# Fitting a minibinder to a helical face of a Trichococcus protein

A helical surface that mixes aromatic rings with charged and polar side chains poses a chemical problem: a binder has to cover the nonpolar parts without stranding polar groups away from water. The target here, an Ig-like domain-containing protein from Trichococcus, presented such a surface to a 64-residue helical minibinder.

Target sequence, possibly a single domain: MMLFGIIRVYENQLYLYRLTENHYKAQTLLAYTDYWLKEHNKESTPENRIVPASLSFDEGSVHCVADASGKVTATVTLQNAYSETLVVEILSPQ

Starting binder: SPEEMLAELFELIAKAAKGDPDAVREAEDLMKKFEEEEKKGKVSPEEKRLFKFFKDILKPIKKH

Folding the sequences together gives this model.
């Protein structure tokens, strides 16, 4: 029956929207964090990297962990506990 | 549609977050269009929440 097809399309759009809402929020905060890290480290060295433990937003926070190689693992956690991770590579002058 | 506008707004906000000043202006223009759809009652509660997030995050992005 055509009614079930219409309902199914609507339900799929709503599900995809809710799934993408958290993803959009997380990716926006991670993009900001990526830019922040690269902007504040344009002239840094591995020994003098500027990596804050966290960046705080009304909608959540981004926690940053730097490793010895200069990779920064940024983990966003939204207020509803949804979480995503991005690895930011800050290029070293060598 | 509001869904398409939010997808476009995400891309503009992501560019703005990465330091693109033209994306800031384009995002603000699109936000005005979205607000008109809101006034017409064409926007779902879920869409309003995401729009509010983009609007709120643009403020610190502009201070970059």

Nothing was measured experimentally, so all structures and binding effects are computational predictions. Each candidate was made from the parent sequence, meaning the best design up to that point, and compared with it. All substitutions were in the binder.

## L50→G

Binder L50, in helix 3, lay against target E21, Y24 and K25. With glycine there, predicted affinity was much lower, and no reliable binding arrangement emerged. Glycine removes the side chain and favors helices poorly, so both packing and helix stability may have suffered.

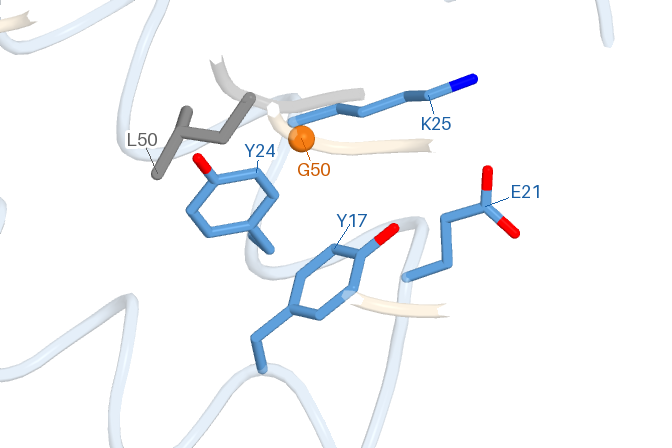
L50→G beside target Y17, E21, Y24 and K25, with the old side chain in gray, the new residue in orange and target residues in blue. Throughout, dashed lines are the polar contacts of just the one model drawn; only those that persist from model to model count as bonds in the text.

## P60→K

P60, late in helix 3, only grazed target Y32. Lysine was predicted to strengthen binding greatly, and this candidate became the parent sequence.

K60 packed against Y32. Binder F54 also gained contact with target T28, binder I57 reached Y32, and the backbone of binder I61 hydrogen-bonded to target Y35. In exchange, I57 lost target F57 and binder H64 lost Y32. Proline cannot donate a backbone hydrogen bond, so replacing it probably let the helix settle differently, while lysine's methylene groups suited the tyrosine ring.

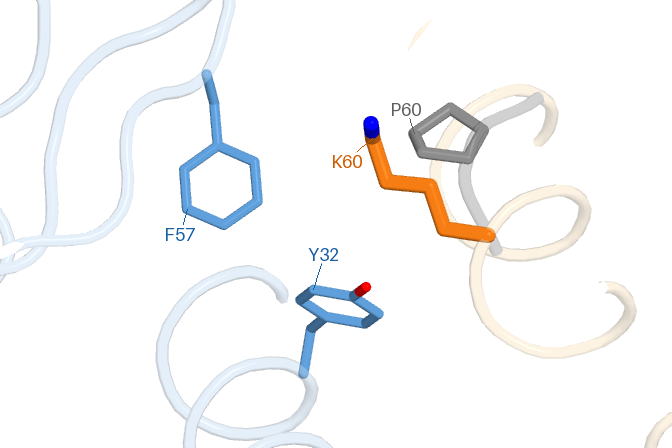
P60→K with target Y32 and F57.

## F53→L

The ring of F53, in helix 3, touched target K25, T28, L29 and E59. Leucine left predicted affinity about the same and was not adopted. It kept those contacts except L29, while binder F54 lost its packing on target Y24 and binder R49 approached the like-charged target K25. Aromaticity was apparently not essential here.

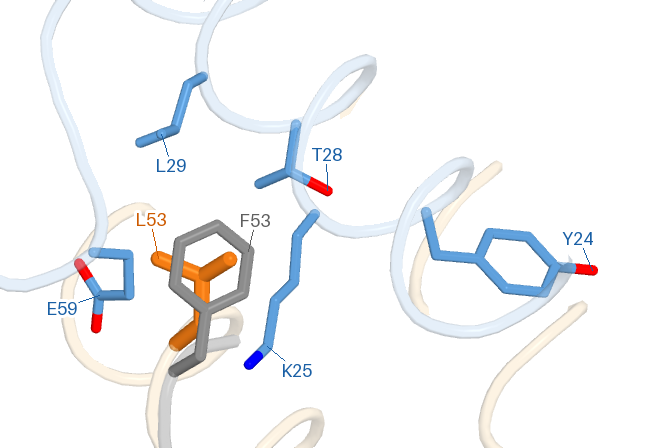
F53→L among target Y24, K25, T28, L29 and E59.

## H64→I

H64, in the binder's terminal loop, now made only glancing contact with target Y35. Isoleucine came out ahead in the prediction and joined K60 in the parent sequence.

I64 rested against target Y32, Y35, W36 and E39, and binder I57 picked up target L29 and F57. Backbone hydrogen bonds from binder E47 to target Y17 and from binder I61 to Y35 disappeared. Covering the aromatic cluster with a nonpolar side chain likely outweighed those losses.

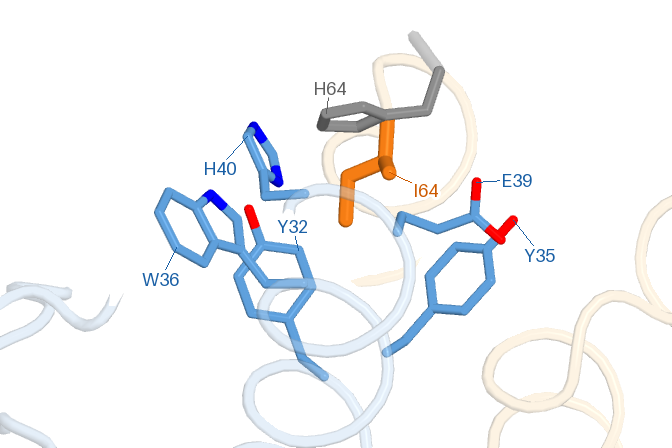
H64→I near target Y32, Y35, W36, E39 and H40.

## F10→I

From helix 1, F10 reached target Y24 and Q27. Isoleucine was predicted to destabilize the complex severely. I10 retained Y24 but not Q27, and binder F54 also lost its packing on Y24. A shorter side chain that branches next to the backbone probably could not replace the flat ring without disturbing its neighbors.

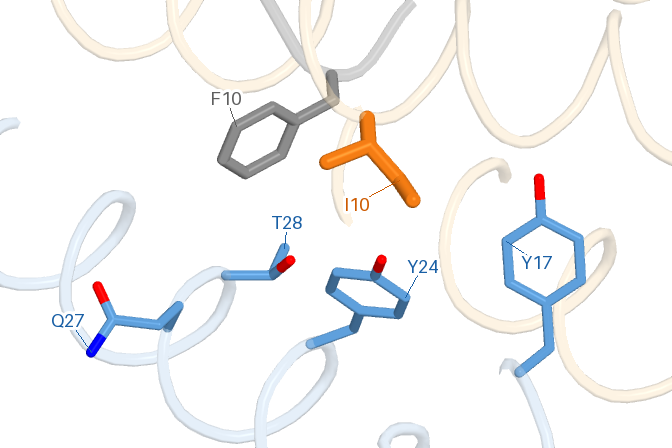
F10→I with target Y17, Y24, Q27 and T28.

## I61→L

I61, in helix 3, sat against target Y32 and Y35. Its isomer leucine came out level in the prediction, so isoleucine stayed. L61 met the same tyrosines, suggesting that the exact branching mattered little here.

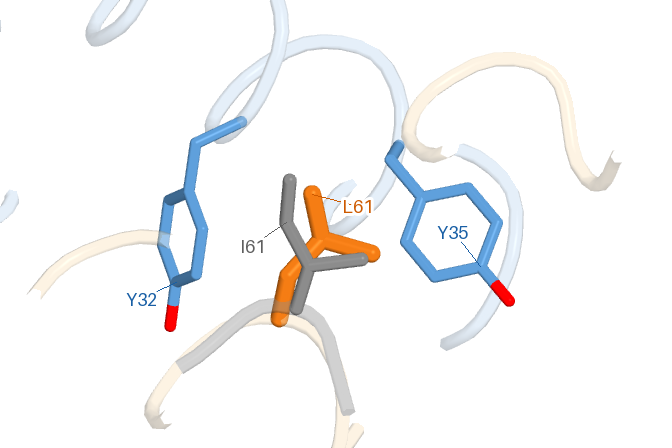
I61→L beside target Y32 and Y35.

## F54→H

F54, also in helix 3, contacted target Y24 and T28. Predicted affinity was far lower with histidine. H54 merely brushed T28, while binder R49 formed a salt bridge with target E21 and came near the positive target K25. The smaller, more polar ring likely gave up nonpolar packing that the salt bridge could not repay.

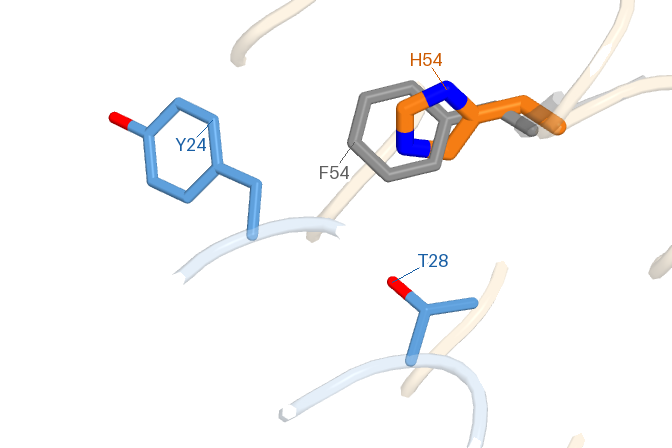
F54→H next to target Y24 and T28.

## E47→M

E47, early in helix 3, lay just within reach of target Y17. Methionine made no appreciable difference to predicted binding and was not kept. Its contact with Y17 was equally faint, so the added hydrophobic surface probably had little to cover.

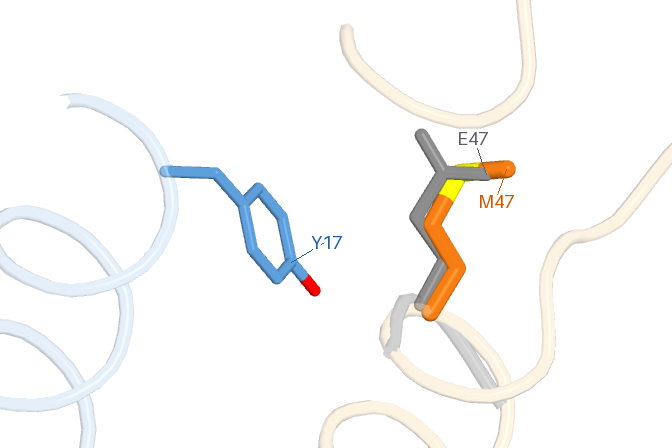
E47→M and target Y17.

## I64→L

The terminal I64 lay on target Y32, Y35, W36 and E39. Switching to leucine gave similar predicted affinity, leaving the parent sequence unchanged. L64 lost E39 but kept the aromatic partners, which suggested that the rings were the important part of this patch.

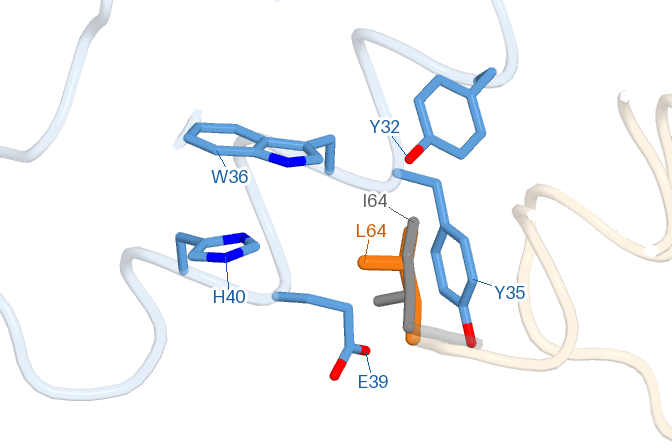
I64→L among target Y32, Y35, W36, E39 and H40.

## F10→M

Methionine replaced the helix 1 phenylalanine that touched target Y24 and Q27. This candidate came out behind in the prediction. M10 held only Y24, although binder A17 gained contact with target Y35. A flexible nonpolar chain seemed an incomplete substitute for the broad, rigid ring.

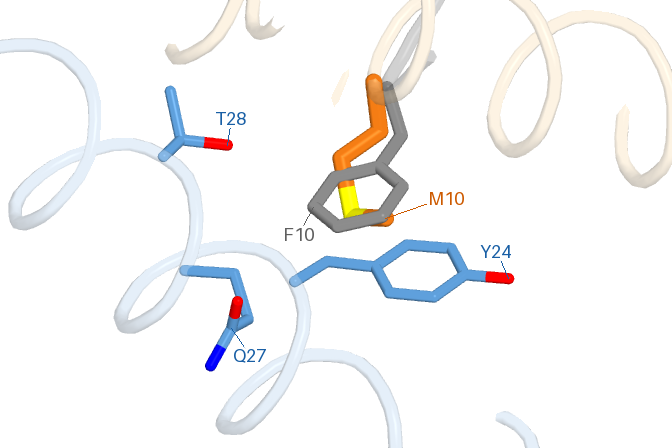
F10→M near target Y24, Q27 and T28.

## F53→I

Binder F53 spanned target K25, T28, L29 and E59. Isoleucine was predicted to weaken binding sharply, and the binder could not be placed with confidence. No contacts were available to explain this, but leucine's earlier tolerance pointed to shape. Isoleucine branches at the β-carbon, which may have crowded the helix or shortened its reach.

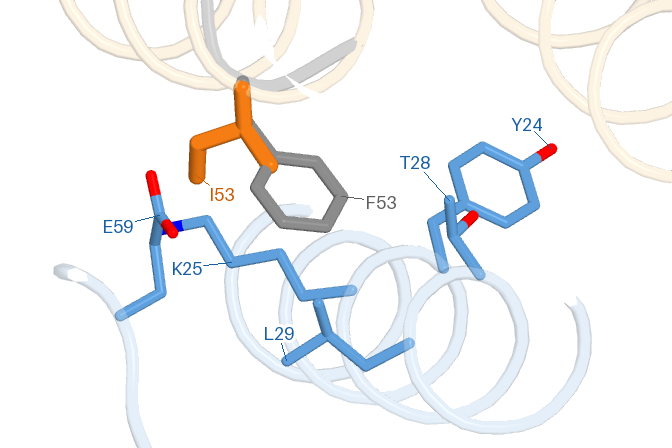
F53→I overlaid on the parent sequence's pose, with target Y24, K25, T28, L29 and E59.

## A16→V

A16, in helix 1, had marginal contact with target Y35. Valine was predicted neither to strengthen nor to weaken binding noticeably, and alanine remained. V16 was just as peripheral, apparently too distant for its extra bulk to matter.

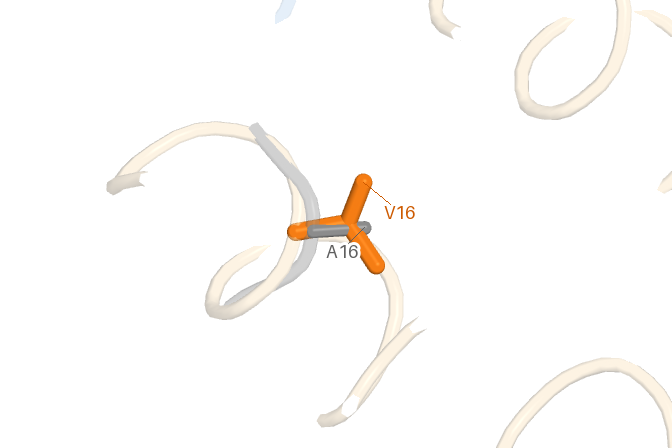
A16→V, with no target residue close enough to be drawn.

## G19→A

The binder's loop residue G19 skimmed target Y35. With alanine, predicted affinity hardly moved, so glycine was retained. The added methyl group made no closer contact, consistent with a position on the rim of the interface.

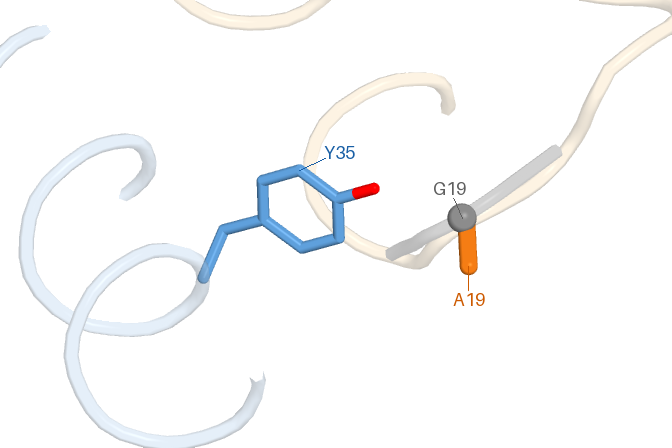
G19→A beside target Y35.

## F10→A

Alanine removed the F10 ring that had rested on target Y24 and Q27. Predicted affinity was lower. A10 still contacted Y24 but lost Q27, and binder L50 gained target E21. The penalty was milder than with isoleucine, so poorly shaped bulk may have cost more here than empty space.

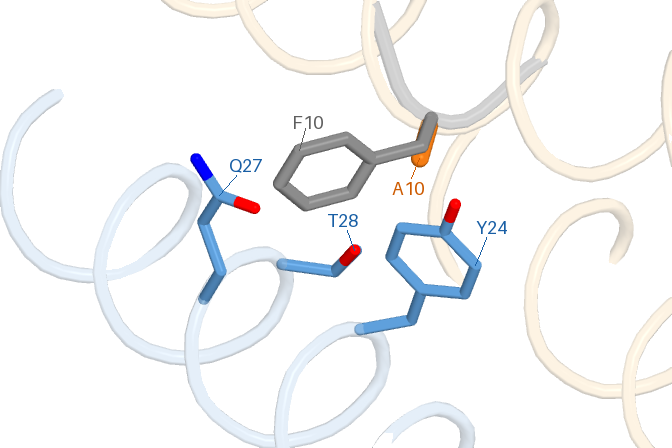
F10→A with target Y24, Q27 and T28.

## A7→F

A7, in helix 1, scarcely reached target Y24. The phenylalanine candidate roughly tied with the parent sequence in the prediction and was set aside. F7 did pack against Y24, and binder L50 gained target E21. The contacts did not explain why this extra packing brought no benefit.

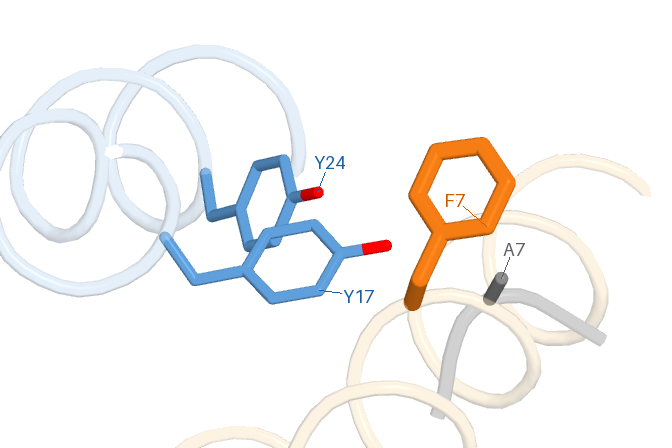
A7→F near target Y17 and Y24.

## I13→V

I13, in helix 1, touched target T28 only lightly. Shortening it to valine left the predicted stability of the complex essentially unchanged, and isoleucine stayed. V13 kept the same light contact, so the missing carbon probably contributed little to the interface.

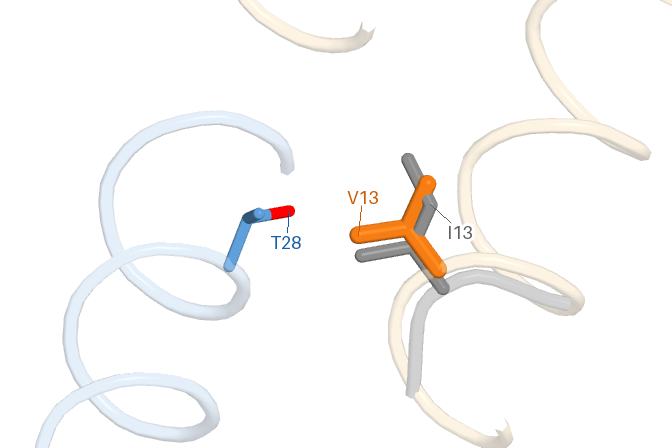
I13→V and target T28.

## I57→Y

Binder I57, in helix 3, nestled among target T28, L29, Y32 and F57. Tyrosine came out far behind in the prediction, with no dependable model of the complex. Its long ring and polar hydroxyl may not have fitted a space that suited a compact aliphatic side chain.

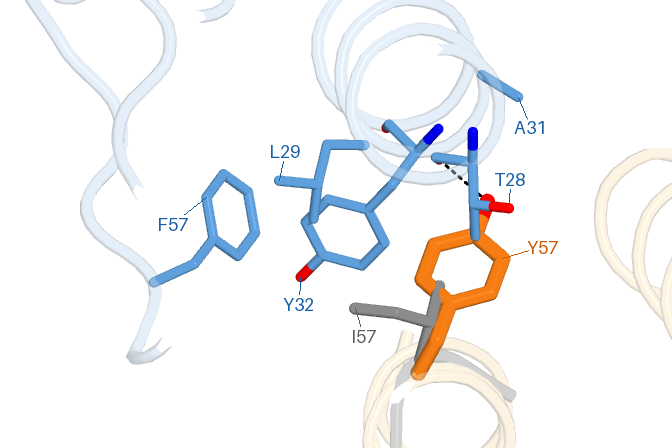
I57→Y among target T28, L29, A31, Y32 and F57.

## I64→R

Arginine replaced the terminal isoleucine that covered target Y32, Y35, W36 and E39. The substitution was predicted to destabilize the complex greatly.

R64 only grazed Y35 and formed no salt bridge with E39. Binder I57 lost target L29 and F57, while the backbone hydrogen bond from binder I61 to Y35 returned. This resembled the arrangement with H64, suggesting that a nonpolar terminal residue helped seat the adjoining helix.

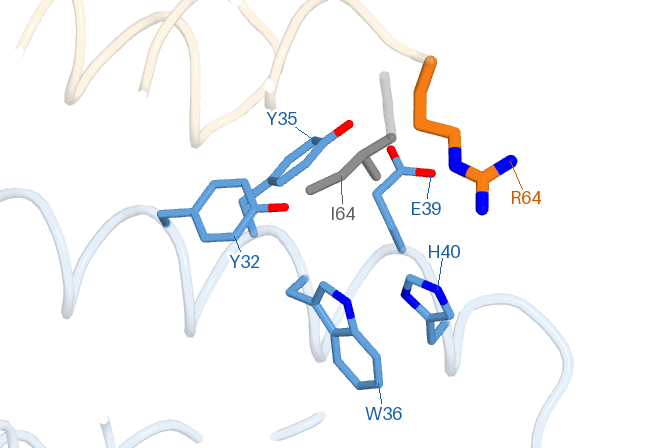
I64→R with target Y32, Y35, W36, E39 and H40.

## F10→R

Binder F10, packed against target Y24 and Q27, was changed to arginine. Predicted affinity was much lower. R10 kept contact with Y24 and hydrogen-bonded to Q27, but that bond probably could not offset losing the ring and partly shielding a charge from water.

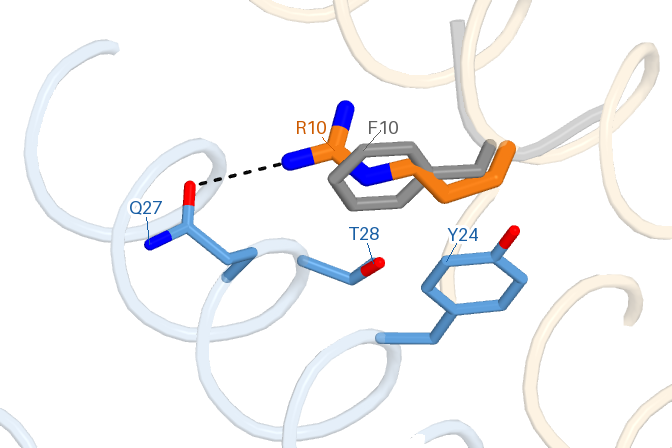
F10→R beside target Y24, Q27 and T28.

## P60→K + H64→I

The best design carried P60→K + H64→I. It came out far ahead of the starting binder in the prediction, and its interface was modelled with confidence.

Final binder: SPEEMLAELFELIAKAAKGDPDAVREAEDLMKKFEEEEKKGKVSPEEKRLFKFFKDILKKIKKI

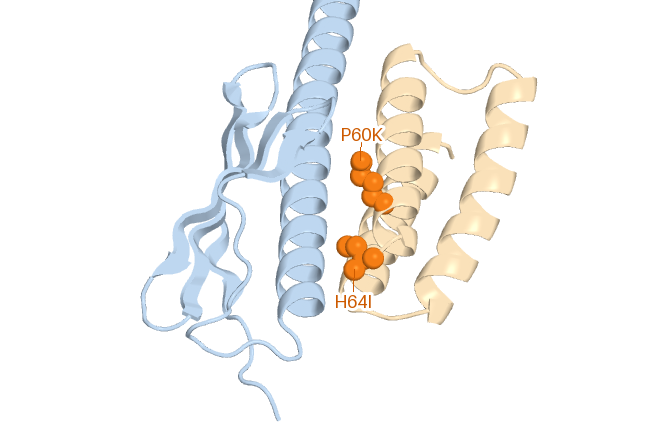
The final complex, with the target in pale blue, the binder in pale orange and the side chains from P60→K + H64→I as orange spheres.

## What the predictions favored

The predictions favored a strip of well-fitted nonpolar side chains along binder helix 3, supported from helix 1. Around target Y24, that meant phenylalanine at binder positions 10 and 54 and leucine at 50. In the middle, near target T28, position 53 accepted phenylalanine or leucine, and isoleucine suited position 57.

At the aromatic end, formed by target Y32, Y35 and W36, binder positions 61 and 64 took either isoleucine or leucine. Lysine was strongly preferred to proline at 60, although its backbone and side-chain effects were never separated. The substitutions tried at peripheral binder positions 7, 13, 16, 19 and 47 made little difference.

The predictions argued against replacing binder F10, and against glycine at 50, isoleucine at 53, histidine at 54, tyrosine at 57, and histidine or arginine at 64. Where well-fitted packing was lost, a new hydrogen bond or salt bridge did not rescue predicted affinity.